# Mutations in a minibinder against Soj

The binder covers a broad surface of Soj, a bacterial chromosome-partitioning ATPase. Its first helix lies against a helical patch, a connecting loop follows a strand edge, and its second helix and tail reach a region of mixed hydrophobic and charged residues. All structures and binding effects described here were predicted by computation, not measured in a laboratory.

Target sequence: MSKRCTFIALSNQKGGVGKSTMTVLLASYFHYVKGKNVAVIDCDYPQFSIQALRSRDMKNVERSESLQQLLCRQYERTGKKAYPVLTSGPGKVLETADRLSGNSDILFFDLPGTVNTPGILEAIINMDYVFTPVVQDRMVMQSSLSFVATLRDFIRQYPEAPLKEILLFWNKIDGRVSREVYRHYNEIFEKIGLKTLSTVMPDMERYNKETSFGGQTFFRSTYFPPSEKLLKGSNMDVLAEEIERIIHLKSDKT

Starting binder, 63 residues: MEVPKNASVEELIKALKEDDELFAKLSGKISSDLSSEEKLKKAKEFFKRRKNGEFDPEVNSYR

Co-folded model of the target and the binder:
Amino acid sequence: MSKRCTFIALSNQKGGVGKSTMTVLLASYFHYVKGKNVAVIDCDYPQFSIQALRSRDMKNVERSESLQQLLCRQYERTGKKAYPVLTSGPGKVLETADRLSGNSDILFFDLPGTVNTPGILEAIINMDYVFTPVVQDRMVMQSSLSFVATLRDFIRQYPEAPLKEILLFWNKIDGRVSREVYRHYNEIFEKIGLKTLSTVMPDMERYNKETSFGGQTFFRSTYFPPSEKLLKGSNMDVLAEEIERIIHLKSDKT
Amino acid sequence: MEVPKNASVEELIKALKEDDELFAKLSGKISSDLSSEEKLKKAKEFFKRRKNGEFDPEVNSYR
């Protein structure tokens, strides 16, 4: 095995920006739809929300014959078992990543929202990419920019590290977004040299369904890819394609 | 556990649970006693290994 694993973190100091949800959706898309070997390290102590979701997902599969059949059909078609989900305390993130890197094309890290946790800054500078979801709320945005400024100052102290910049993306955008707020912050980002992705993501909770009469719709799962409805209707496929271009997960064609 | 593509539901679920048990054992511990200096040293050593392409399948793999 001589391939290089790409380390991707989604990180923001403020909760409510969709960090863990986007991590799961991206991990499941790349693993089950794009055929990449993915692993996830949940570093968001003490909540470990992705680990909690993995546990819930197994219970849901065990309770539903239709999900069990879907899981078997997916495995027969793709040859892909569920990607690893591990947890790590902040001081062990890189050691944990080391155990997975030889088996993975992409390793996703769900990092805690505070840089004050010992070991987190040292882990962050070893990421190849950090994506930071931002939302329109002014107070949340101010916290997000403070977090990003702290990270940039830290990264500049380590020019040999793989992490060179932090990439922002707008999340939880719906028909209620003020054009003035969006334009204002995009101008600030440009002036201070922060790059944003072109893809703008809606509030993913509008796609959240647990049960319905006659059927079930998955919002997110660590065992299944994003549903076709979620993937196409929410710009999720556009976001994933933009990220893929940035990290260069391209065909081997020459 | 090896699982054939035509595995039964029971075989696949058992394999997934065994995988998750393995991954729980490989998970990093919550606490660390390393000083900031020691943490930085380890982070720099990690840069170097990744930059140099230093992979050892017996160390960097969970199979």

Each candidate was compared with its parent, the best design up to that point. Mutations were carried forward only when a candidate became the new parent.

## R49W

Binder R49, in the second helix, formed a salt bridge with target D98. With tryptophan there, predicted binding was weaker. W49 only grazed D98, and losing the charge pair probably accounted for the decline.

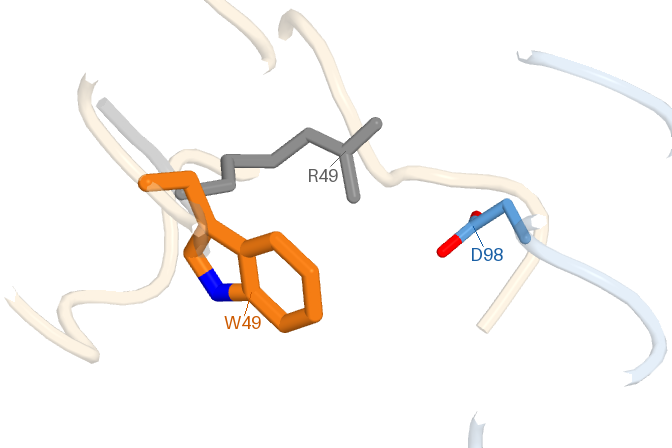
R49W beside target D98, with the old side chain gray, the new one orange and target residues blue. The close-ups each come from a single predicted structure, whose polar contacts are dashed; some don't hold up in repeat predictions, and the text doesn't count them.

## I13Q+L16W+F23R

In the first helix, I13 touched target M58 and Q68, L16 touched M58, K81 and Y223, and F23 lay against P84 and L86. The candidate scored far below the parent and could not be placed reliably. Polar replacements and a bulky ring may have spoiled a hydrophobic face, though their effects could not be separated.

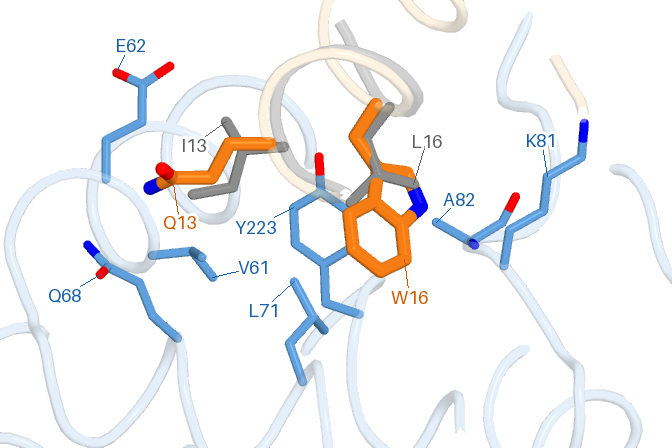
L16W and I13Q near target V61, Q68, L71, K81 and Y223.

## L40K+F46Y+R50I

These second-helix residues all met the target: L40 at Y158, and F46 at F7, L94, D98 and N126. R50 paired with target D128, rested against F7 and hydrogen-bonded to the backbone of C5 and N126. Predicted affinity decreased. None of the replacements held a consistent contact, suggesting that this helix had lost its seat.

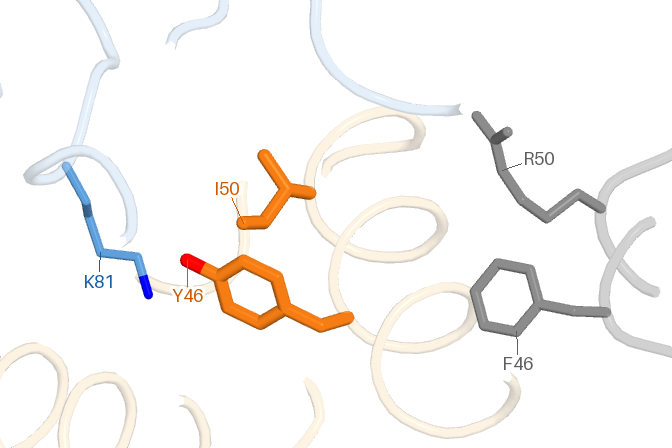
R50I and F46Y with target K81, the old binder laid onto the new pose.

## V9P

V9, early in the first helix, touched target Q68 and C72. Predicted binding was essentially unchanged. Proline kept both contacts, and was probably tolerated because a helix's first turn has little need for backbone NH donors.

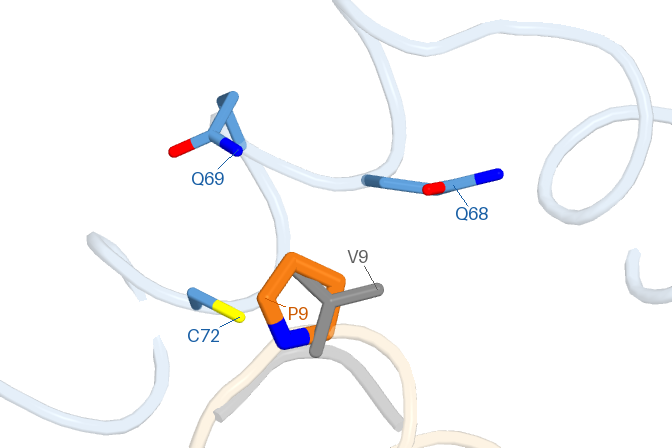
V9P beside target Q68, Q69 and C72.

## I13L+K39E+P57G

I13 rested against target M58 and Q68, second-helix K39 lay against target E122, and P57 in the tail had no lasting contact. This candidate outperformed the starting design in silico and became the parent.

L13 kept the same partners, E39 touched target G119 and E122, and G57 brushed target S2. Binder L34 also gained contacts with target P90 and G91. No mutation could be credited alone, and charge pairing did not explain the gain, since E39 put an acid beside an acid.

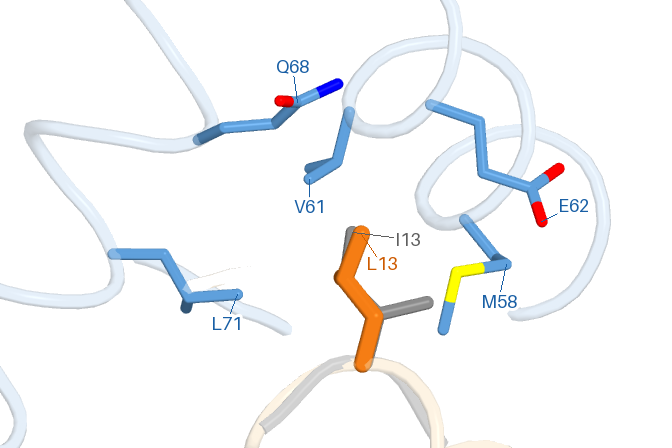
I13L among target M58, V61, E62, Q68 and L71.

## A15D

A15, in the first helix, had only slight contact with target K81. The aspartate variant was much less likely to bind, by the model, even though D15 formed a salt bridge with K81. Binder L34 lost its hold on target P90, G91 and P118, and binder D56 approached the like-charged target D98. Those distant shifts, or aspartate's poor helix propensity, may have outweighed the new pair.

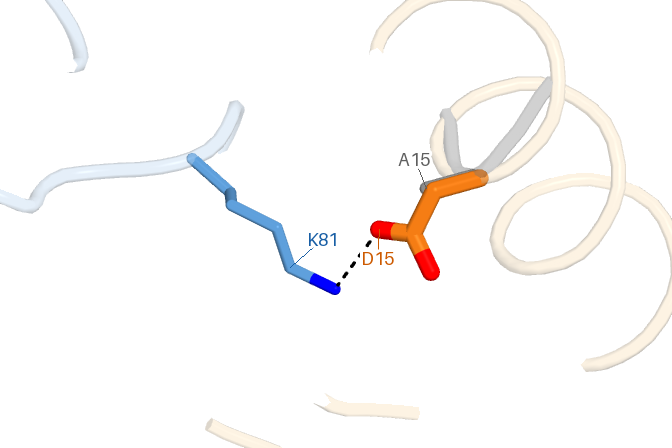
A15D beside target K81.

## V59D

Tail residue V59 had no regular partner on the target. The candidate scored level with the parent. D59 merely skimmed target G102 and N103, consistent with a side chain that contributed little in this pose.

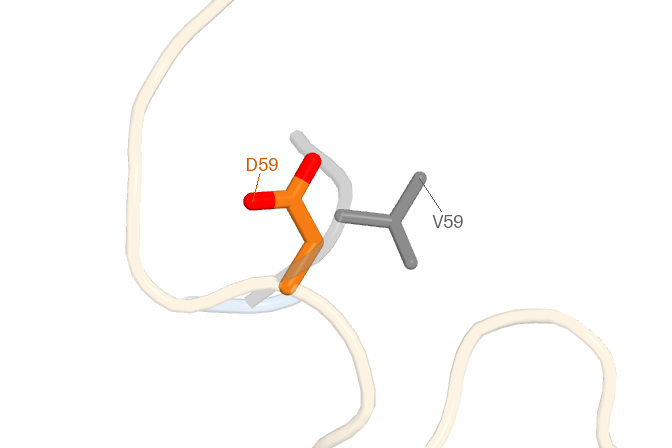
V59D, with no target residue close enough to be drawn.

## R50Q

R50 bridged to target D128, bonded to the backbone of C5 and N126, and touched F7, despite the positive R4 nearby. Predicted affinity fell sharply, and no dependable bound arrangement emerged. Glutamine can donate hydrogen bonds, but probably lacked the reach and charge needed here.

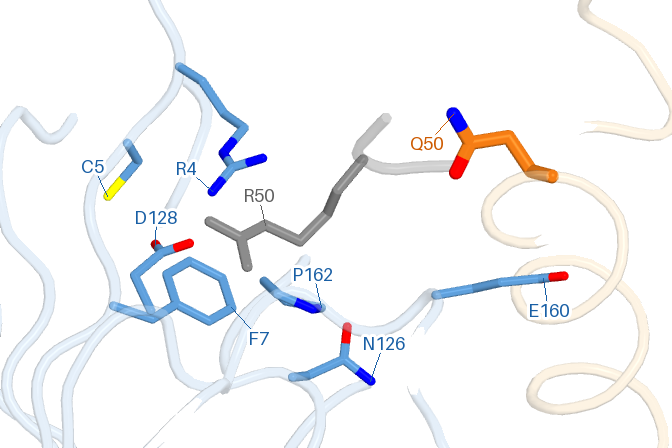
R50Q laid onto the earlier design's pose, near target R4, C5, F7, N126 and D128.

## K5R+K29M+V59D

K5, near the N-terminus, lightly touched target Y75, E76 and G79. Loop residue K29 grazed target G89, P90 and K92, while V59 had no stable contact. Together the mutations weakened predicted binding.

R5 gained hydrogen bonds to the backbone of target E76 and R77, M29 only brushed G89, and D59 stayed free. Binder L34 again lost its contacts. Since V59D alone was neutral, the other mutations were likelier causes.

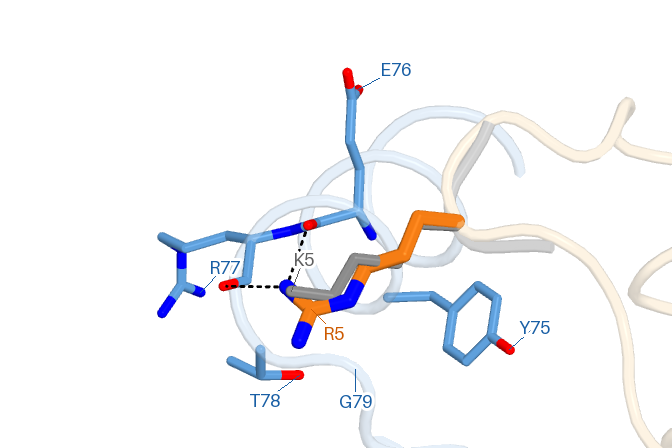
K5R beside target Y75, E76, R77 and G79.

## R50Y

This candidate replaced the arginine linking the second helix to target D128, C5, N126 and F7. It underperformed badly in silico, and its position on the target was uncertain. As with glutamine, the likely problem was losing a long, positive hydrogen-bond donor, for which an aromatic ring could not compensate.

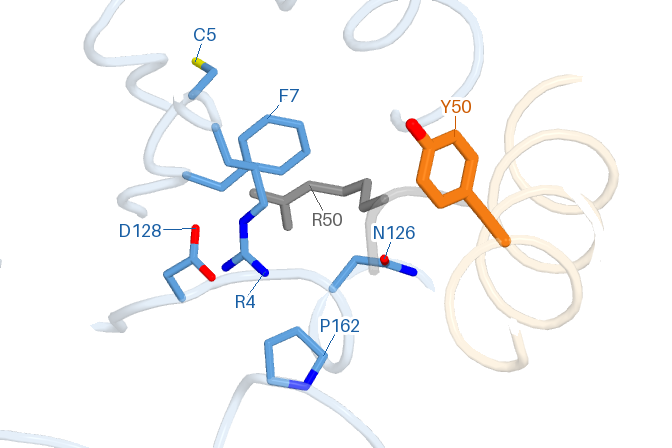
R50Y laid onto the earlier design's pose, near target R4, C5, F7, N126 and D128.

## F55Y

In the parent, tail residue F55 lay against target D98. Adding a hydroxyl lowered predicted affinity. Y55 sat against target S101 and G102 instead, while binder D56 moved against D98 and binder L34 left target P90 and G91. Bringing the acids together may have contributed.

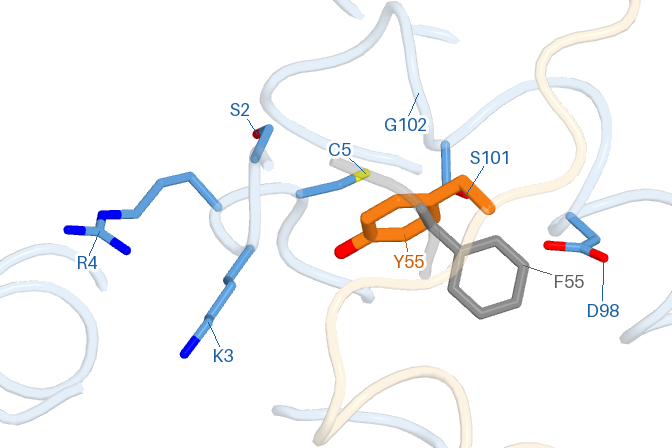
F55Y near target R4, D98, S101 and G102.

## F46L

F46 in the second helix contacted target F7, L94, D98 and N126. The leucine variant scored below the parent. L46 no longer reached F7, suggesting that the smaller side chain underfilled the site. Binder D56 again drew near target D98.

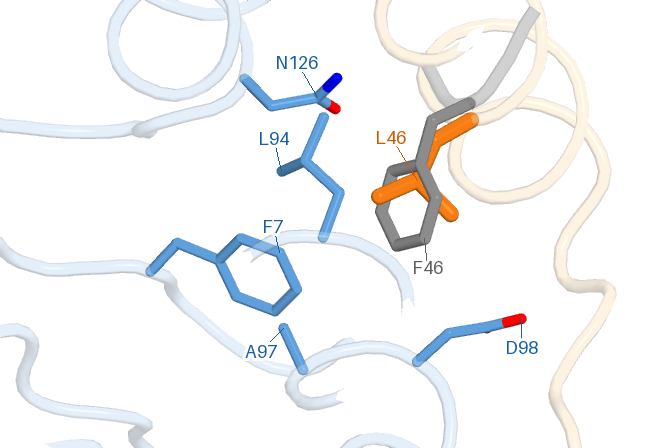
F46L among target F7, L94, D98 and N126.

## K29E

K29, in the connecting loop, sat loosely beside target G89, P90 and K92. Reversing its charge made binding less likely, by the model. E29 formed a backbone hydrogen bond with G89 but no salt bridge with K92. Binder G28 lost its own bond to G89, and L34 lost target P90 and G91, so the loop may have shifted unfavorably.

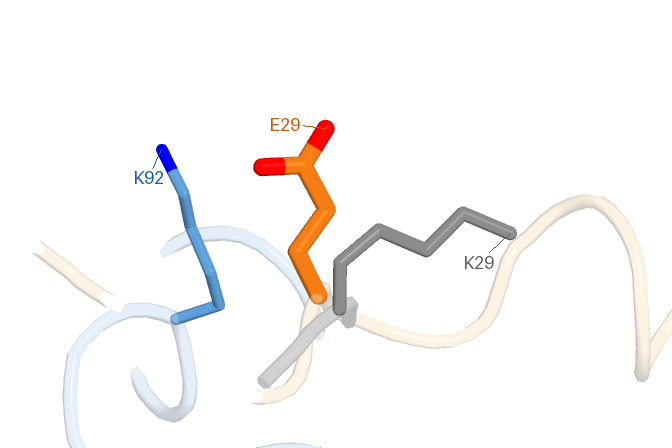
K29E beside target K92.

## S31E+L34M+F47W

In the connecting loop, S31 skimmed target P90 and K92, and L34 covered P90, G91 and P118. Second-helix F47 touched target I125, N126, E160, A161 and P162. Predicted binding was weaker.

E31 found no partner, M34 only grazed P118, and W47 kept most contacts, exchanging E160 for Y158. Looser loop packing was a plausible cause, but these mutations were not tested separately.

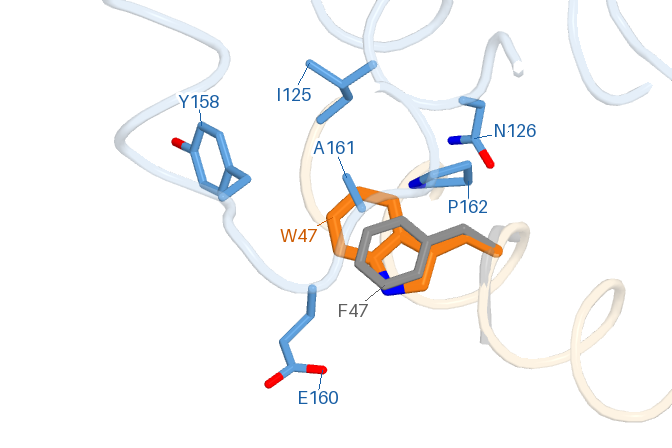
F47W among target I125, N126, Y158, A161 and P162.

## D56L

Tail residue D56 made only faint contact with target S2, K3 and R4. With leucine there, predicted affinity increased, and the candidate became the parent.

L56 rested against target D98, and its backbone hydrogen-bonded to D98 and G102. Binder G57 and E58 gained backbone bonds to target N103 and R99, respectively. Removing an acid that had approached D98 in several candidates probably let the tail settle.

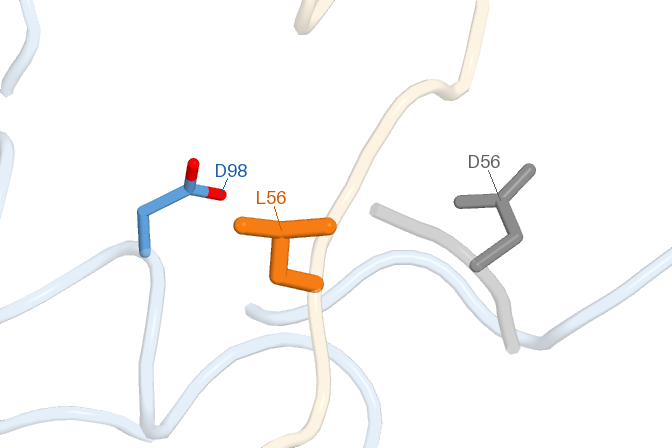
D56L beside target D98, the old binder laid onto the new pose.

## F46L+F47K+S61E

F46 touched target F7, L94, D98 and N126, and F47 touched I125, E160, A161 and P162, with a backbone bond to N126. Tail residue S61 brushed target K81, A82 and P84. The candidate scored far below the parent.

L46 retained only L94, K47 touched P162 and bonded to the E160 backbone, and E61 had no persistent contact. Removing both rings probably loosened the helix, in line with the earlier decline for F46L alone.

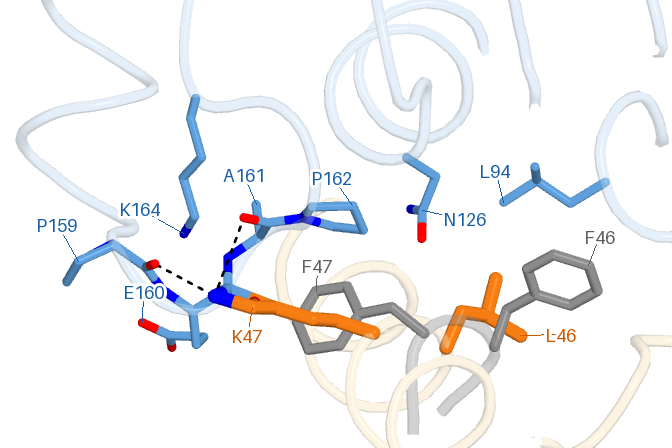
F47K and F46L near target L94, N126, E160 and P162.

## The final design

The best design carried I13L+K39E+P57G+D56L. Its predicted binding was much stronger than the starting binder's, and its interface was modelled with confidence.

Final sequence: MEVPKNASVEELLKALKEDDELFAKLSGKISSDLSSEEELKKAKEFFKRRKNGEFLGEVNSYR

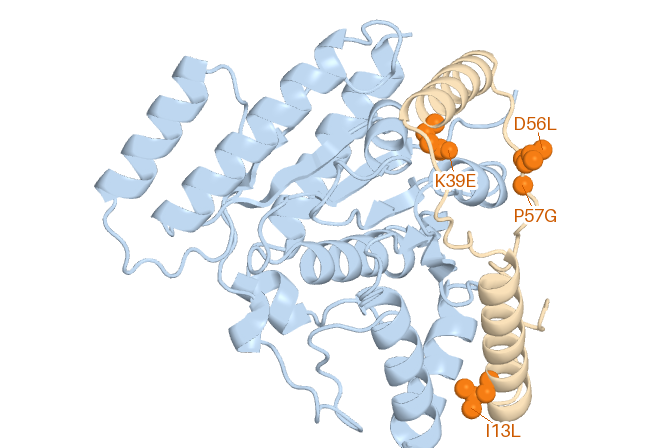
The final complex, with the target pale blue, the binder pale orange and side chains that differ from the start as orange spheres.

## What Soj wants from a binder

The predictions favor a second helix anchored by arginine at binder position 50, facing target D128 and nearby backbone, and arginine at 49, facing D98. They favor phenylalanine at 46, reaching target F7 and L94, and at 47, against I125 and P162, although 47 was changed only in combinations.

On the first helix, they favor a hydrophobic face at 12, 13, 16 and 23, covering target M58, L71, Y75 and P84, though this rests on contacts and grouped mutations. Position 9 tolerated proline. In the loop and tail, the predictions favor backbone pairing with target T87 and G89, leucine at 34 against P90, phenylalanine at 55, and leucine rather than aspartate at 56 beside D98.

They argue against replacing R50, shrinking F46, or adding acids at 15 or 29 simply because a target lysine is near. A new salt bridge or hydrogen bond did not ensure stronger predicted binding when contacts elsewhere were lost.